# Side-chain edits in a nanobody against peroxiredoxin-5

An aspartate in a loop near the N terminus of peroxiredoxin-5 from Bruchini placed a negative charge in a site otherwise rich in leucines and other nonpolar residues. The starting nanobody met this loop with CDR2, while CDR1 and CDR3 lay against a nearby helix. All structures and binding effects described here were predicted by a model, and none was measured in an experiment.

Target sequence: MIDPLELLETMDDIIATGSTLPSIALYEDTPEQKVFLSKTVVGKRVVIVGVPGAFTPDCTTIHLPGYVDHADILKEQGIDEIICISVNDPFVMKAWSTKLKASGKVRMLADTNAEFTLALGLACHLPVLGGVRSRRYSMVVYNEKVVHLKVEVDTSSLKCSLVEALEFPNLNII

Starting nanobody: QVQLVETGGGLVQPGGSLRLSCTASGFTLEYLTITWYRQAPGKQRELVAVIKRGGDETNYTDSVRGRFTISRDNTKNMVYLQMNSLKPEDTAVYYCNVRFFDSWGQGTQVTVSS

The predicted pose of the binder on its target:
């Protein structure tokens, strides 16, 4: 028979395309500014970028700068919002936004206790970063539904989630 | 940070039943995969049951299959472990947890004895 630990591992599940986002608070700038992405995405085309942590080297030097630098072009092409989510507190996310000059380009949202990330099935365990963190991913949401999700194979991978790898949804799918 | 709290343990005779509860302050359990574990004295902690987020896919370790039922009540933000036909071998401290959490609560003691 299968080891009970193996059974637990085979039950892993990631949010599917066609699903709506969980109604869980994220925080923007301060702990008092709640954002519910399930509401934010209503009637919009939104890019969501998940990262293992604010200020970490790959996130800060490659992954997020790509989205910041391309934000205006993406918005001209019909993206209403570009959002970065990380398991951090909102003060850290605001400081990171300042470092990246992300204001007006990419909204930086804190998943302070990892609840949103866990609900997506995109959590991972990084003890040296304090415990539960996010896998690296990019997601396109249109009309409240996940249209594309690309998840990196590990935290050091920078391929499918880069801005250069984004695919816009087909109009017939949206 | 998040604390999962187990309740409902106790002393019960063989063949009896107990219902354990798992609650959380500040988390919506509906969106989470919740796992029950148990640890008997001198033994390693073992998986007992799992309920996947979204509420209707479950699995069990072989020793409890058919006797234990994991369920959730999203209106109360609770996950349950219904334990029927209890045996002395089920004696353990029972814990609920969310995958990837490193910390464990106090658990709830279940003792099956004459």
């Amino acid at each position: 028979m299968i080891d009970p630990l193996e059974l637990l591992e085979t039950m892993d599940d990631i949010i599917a395309t066609g699903s709506t986002l969980p109604s869980i608070a994220l925080y923007e700038d301060t702990p008092e500014q709640k954002v519910f992405l399930s509401k934010t995405v209503v009637g919009k085309r939104v890019v969501i970028v998940g990262v293992p942590g604010a200020f970490t080297p790959d996130c800060t030097t490659i992954h997020l700068p790509g989205y910041v630098d391309h934000a205006d072009i993406l918005k001209e092409q019909g993206i209403d919002e570009i959002i970065c989510i990380s398991v951090n507190d909102p003060f850290v996310m605001k400081a990171w936004s300042t470092k990246l000059k992300a204001s007006g380009k990419v909204r930086m949202l804190a998943d302070t206790n990892a609840e949103f990330t866990l609900a997506l099935g995109l959590a991972c365990h990084l003890p040296v970063l304090g415990g539960v963190r996010s896998r690296r991913y990019s997601m396109v949401v249109y009309n409240e539904k996940v249209v594309h999700l690309k998840v990196e194979v590990d935290t050091s991978s920078l391929k499918c989630s880069l801005v250069e790898a984004l695919e816009f949804p087909n109009l017939n799918i949206i | 940070q998040v604390q999962l709290v187990e309740t409902g343990g106790g002393l019960v005779q063989p063949g009896g039943s107990l219902r354990l509860s798992c609650t959380a302050s500040g988390f919506t359990l509906e969106y989470l995969t919740i796992t029950w574990y148990r640890q008997a004295p001198g033994k390693q902690r073992e998986l007992v049951a799992v309920i996947k987020r979204g509420g209707d896919e479950t699995n069990y370790t072989d020793s409890v299959r058919g006797r234990f039922t994991i369920s959730r009540d999203n209106t109360k933000n609770m996950v349950y472990l219904q334990m029927n036909s209890l045996k002395p071998e089920d004696t353990a401290v029972y814990y609920c947890n969310v995958r990837f959490f490193d910390s464990w609560g106090q658990g709830t003691q279940v003792t099956v004895s004459s």

Residues are numbered sequentially along each chain, without an antibody numbering scheme. Every edit was made in the binder.

1. With G26P and F100G, the nanobody was predicted to bind much more tightly. In CDR3, F100 had rested on target A123 and C124, whereas G100 hydrogen-bonded through its backbone to target H125. Binder R99 gained a salt bridge to target D13, and binder D102 a hydrogen bond to the backbone of target V132, although binder Y31 and F101 lost contacts. P26 in CDR1 only grazed the target. Removing the ring may have let CDR3 settle differently, but neither edit was tested alone. Both were carried forward.

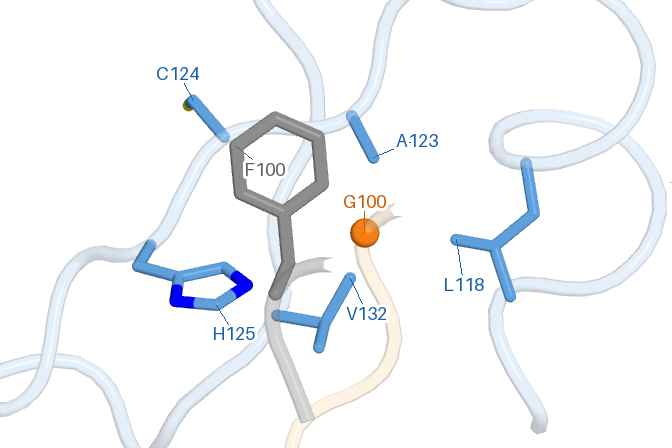
Binder edit F100G, with the old side chain in gray, the new residue in orange, and target L118, A123, C124, H125 and V132 in blue. The close-ups each come from a single predicted structure, whose polar contacts are dashed; only those that persist from model to model count as bonds in the text.

2. The Y31V, F101N mutant ranked far worse than the best design so far. Y31 in CDR1 had spanned target P22, S23 and I24, while valine reached only I24. N101 in CDR3 lay against target L118, a poor chemical match for an amide. Either loss of an aromatic ring could have been responsible.

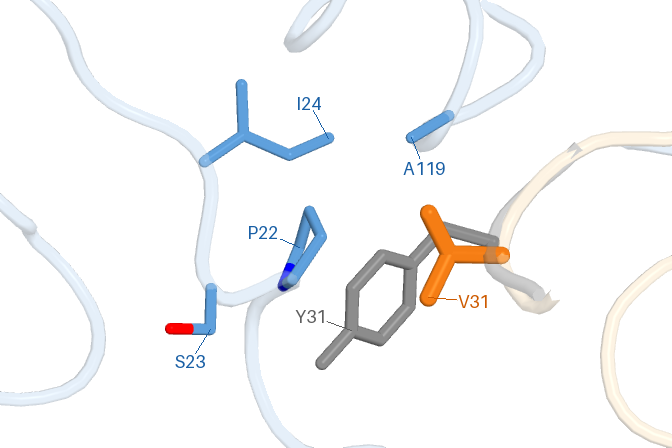
Binder edit Y31V beside target P22, S23 and I24.

3. Together, R53Q and R99Y were predicted to diminish binding greatly. Q53 in CDR2 kept the hydrogen bond to the backbone of target A119 but lost the arginine's hold on target D13. Y99 still touched D13, without the former salt bridges to target E9 and D13, and the nanobody shifted. This acidic region probably favored positive partners.

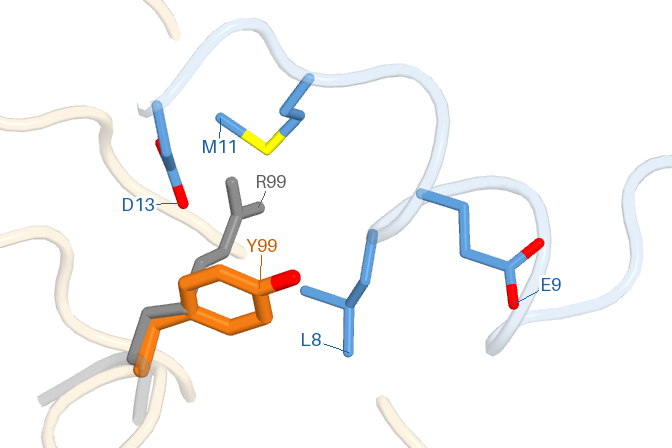
Binder edit R99Y near target E9 and D13.

4. Predicted binding was much weaker with P26Y and R53F. The complex could not be modelled reliably, so the new contacts were unknown. R53 had hydrogen-bonded to the backbone of target D13 and A119 and paired with the charge of D13, none of which a phenyl ring could do.

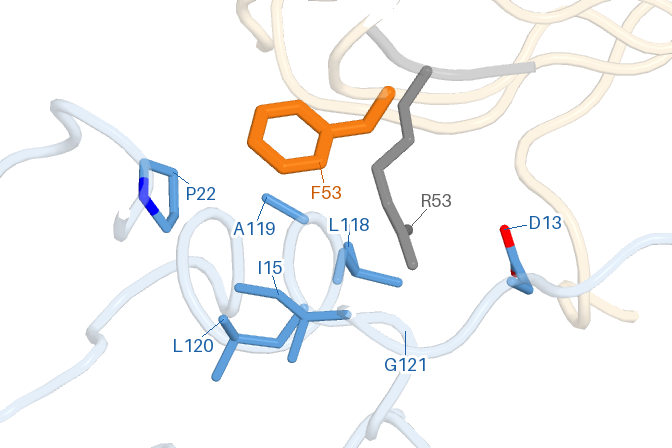
Binder edit R53F among target D13, I15, A119 and L120.

5. The edits F27M and N59S were predicted to be strongly deleterious. F27 in CDR1 had covered target E115 and L118, whereas methionine retained only E115. In CDR2, the shorter serine gave up the contact of N59 with target L8. A new hydrogen bond from binder T28 to target E115 apparently did not repay the lost packing against leucine.

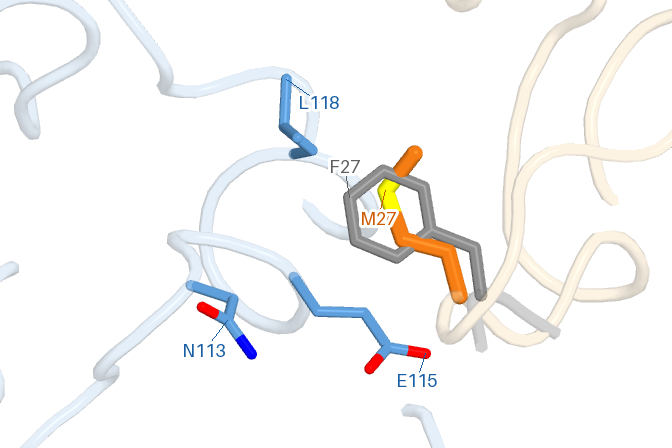
Binder edit F27M beside target N113, E115 and L118.

6. Combining E57K with G100F gave a mutant that ranked far worse. No dependable binding geometry emerged. E57 in CDR2 had made no lasting target contact, while G100 had bonded to target H125. A penalty for restoring phenylalanine agreed with the first mutant, although the charge reversal could also have mattered.

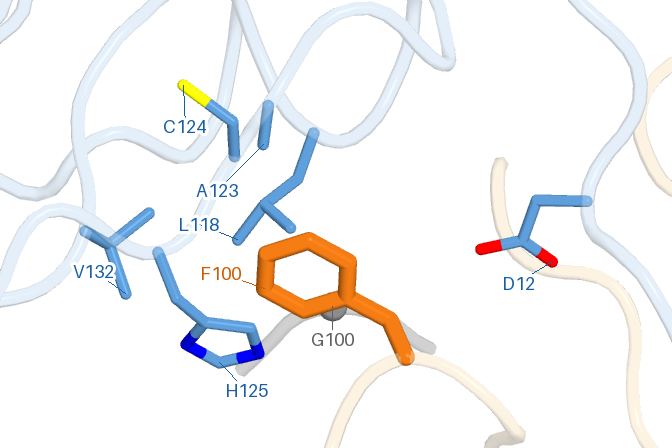
Binder edit G100F near target A123, C124 and H125.

7. The L32W, R99N mutant was predicted to bind much more weakly, and its placement was uncertain. L32 in CDR1 had fitted against target L118 and A119, where tryptophan may have been too bulky. Neutral asparagine could not replace the salt bridges of R99.

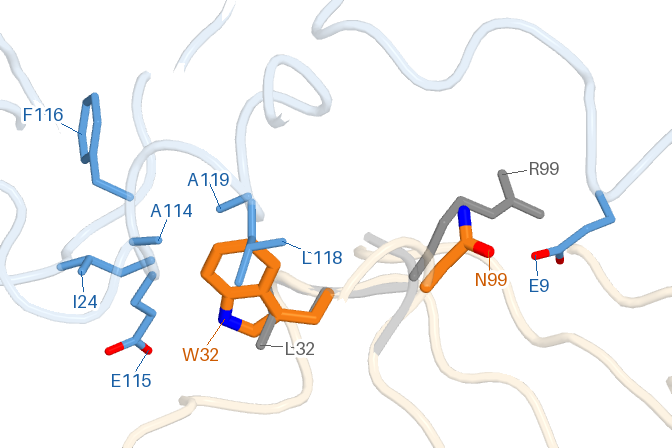
Binder edits L32W and R99N, laid onto the earlier design's pose, with target E9, L118 and A119.

8. P26G with G54K was predicted to diminish binding sharply. No reliable complex was obtained, and the old contacts did not explain the result: P26 had only brushed target N113 and E115, and G54 in CDR2 had no persistent partner. Both edits could have changed loop shape, since proline and glycine have unusual backbone preferences.

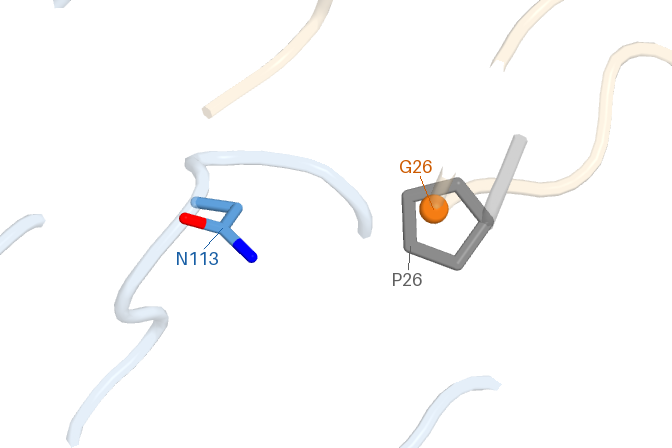
Binder edit P26G next to target N113.

9. A mutant carrying Y31F, K52L and G100L ranked far worse. The model could not place it with confidence. The edits removed a hydroxyl near target S23 and a positive charge near target D12 and D13, and added bulk near target H125. Their effects could not be separated.

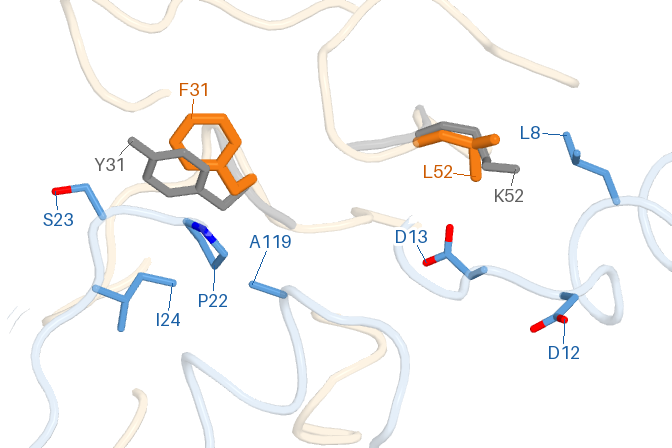
Binder edits Y31F and K52L, overlaid on the earlier design's pose, with target D12, D13, P22, S23 and I24.

10. After P26V, F27M and K52R, predicted binding was far weaker, with no well-defined orientation on the target. F27M had earlier lost contact with target L118 and may have done so again. K52R preserved the charge in CDR2, while P26V removed a backbone constraint from CDR1.

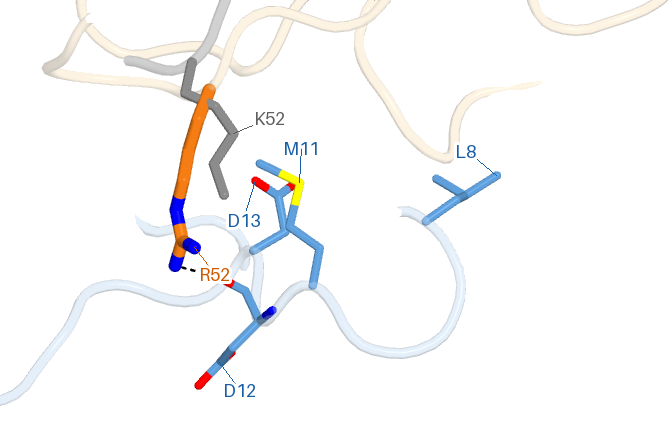
Binder edit K52R near target M11, D12 and D13.

11. E57K, R99Y and G100Y were jointly predicted to be highly deleterious. The new interface remained unresolved. Adjacent tyrosines in CDR3 removed the charge that had paired with target E9 and D13 and may have crowded the approach to target H125.

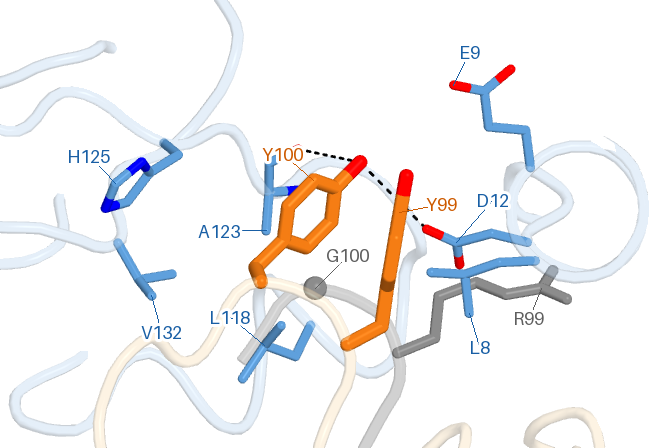
Binder edits R99Y and G100Y with target E9, D12, H125 and V132.

12. The combination of L32M, N59D and G100D was predicted to be roughly neutral. M32 kept the contacts with target L118 and A119 and added E115, while D59 still lay against target L8. D100 lost the backbone bond to target H125, but binder Y31 regained a hydrogen bond to the backbone of target S23, and binder F101 settled against L118. Gains and losses may have balanced, and these edits were not kept.

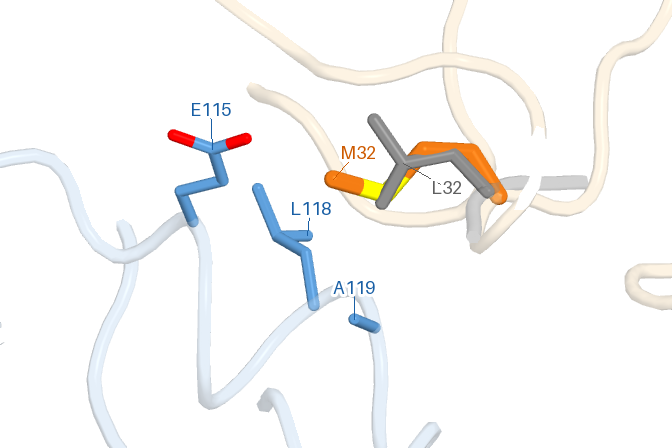
Binder edit L32M beside target E115, L118 and A119.

13. With F27L, T35L and R99G, the nanobody ranked far worse and had no trustworthy bound structure. Leucine offered less surface than F27 to target E115 and L118, and glycine eliminated the charged side chain of R99. T35 in CDR1 had only skimmed target E9, an unlikely partner for leucine.

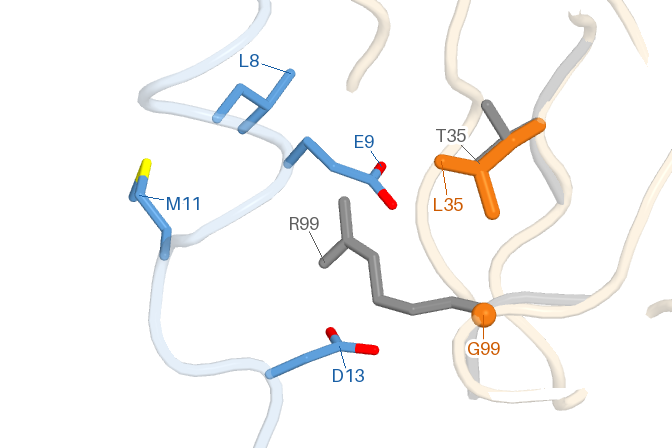
Binder edits R99G and T35L, superimposed on the earlier design's pose, with target L8, E9, M11 and D13.

14. K52R, G55D and R99K together were predicted to boost binding. K52 had scarcely reached target D12 and D13, whereas R52 lay against target M11 and D13 and hydrogen-bonded to the D12 backbone. K99 kept the salt bridge to D13, lost that to target E9, and gained packing with target L8 and a hydrogen bond to the M11 backbone. D55 in CDR2 made no stable contact. The nanobody shifted, bringing its framework L47 onto target L7 and its R53 onto target I15, though R53 lost its salt bridge. A closer fit along the target loop plausibly explained the gain, and this mutant became the best design so far.

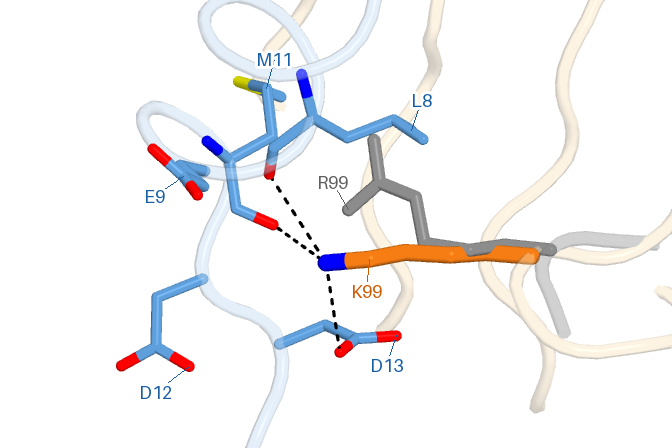
Binder edit R99K among target L8, E9, M11, D12 and D13.

15. The F27Y, Y31F, T35D mutant was predicted to bind much more weakly than that design. Both rings kept their packing, and Y27 added a hydrogen bond to the backbone of target N113, so their contacts did not explain the drop. D35 lost a marginal contact with target L8, while binder L47, R53 and N59 parted from target L7, I15 and M11, respectively. A carboxylate near L8 may have been unfavorable.

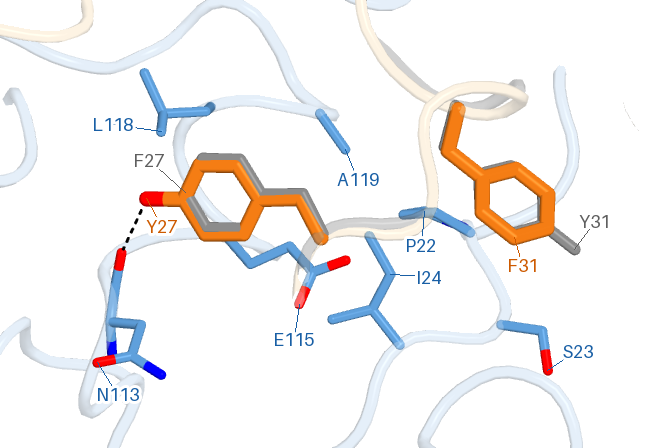
Binder edits Y31F and F27Y with target P22, S23, I24, N113, E115 and L118.

16. Introducing Y31I, L32R and K99N made predicted binding far weaker, and no convincing complex resulted. The edits took the ring away from target P22, S23 and I24, put a charge where leucine had met target L118 and A119, and removed the positive charge that K99 had offered target D13. Any of these could have contributed.

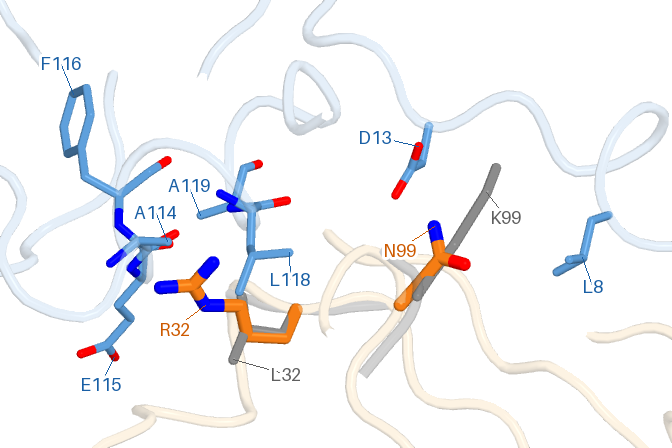
Binder edits K99N and L32R, laid onto the earlier design's pose, with target L8, D13, L118 and A119.

The best design overall was mutant 14, which carried G26P, K52R, G55D, R99K and F100G. It ranked far better than the starting nanobody, and its interface was predicted with confidence.

Final nanobody: QVQLVETGGGLVQPGGSLRLSCTASPFTLEYLTITWYRQAPGKQRELVAVIRRGDDETNYTDSVRGRFTISRDNTKNMVYLQMNSLKPEDTAVYYCNVKGFDSWGQGTQVTVSS

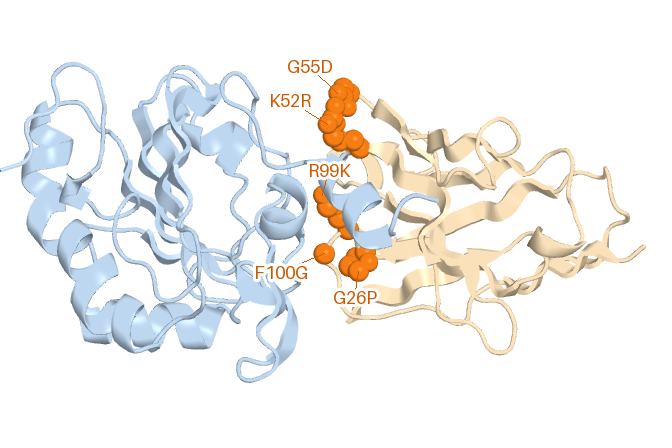
The final complex, with the target in pale blue, the binder in pale orange, and side chains that differ from the start as orange spheres.

Because edits always came in groups, the preferences of single positions remained inferences. The predictions favored long, positive side chains at binder positions 52, 53 and 99, gathered around target D13 and hydrogen-bonding to nearby backbone. They also favored nonpolar cover for target L118 and A119, supplied by F27 and by leucine or possibly methionine at 32, together with Y31 across target P22 to I24. Position 100 suited glycine, whose backbone reached target H125, although aspartate was tolerated in one combination. Proline at 26 accompanied the better designs despite little contact. The changes to avoid, on these predictions, were neutral residues at 52, 53 or 99, large hydrophobic residues at 100, tryptophan or arginine at 32, and replacements for F27 or Y31.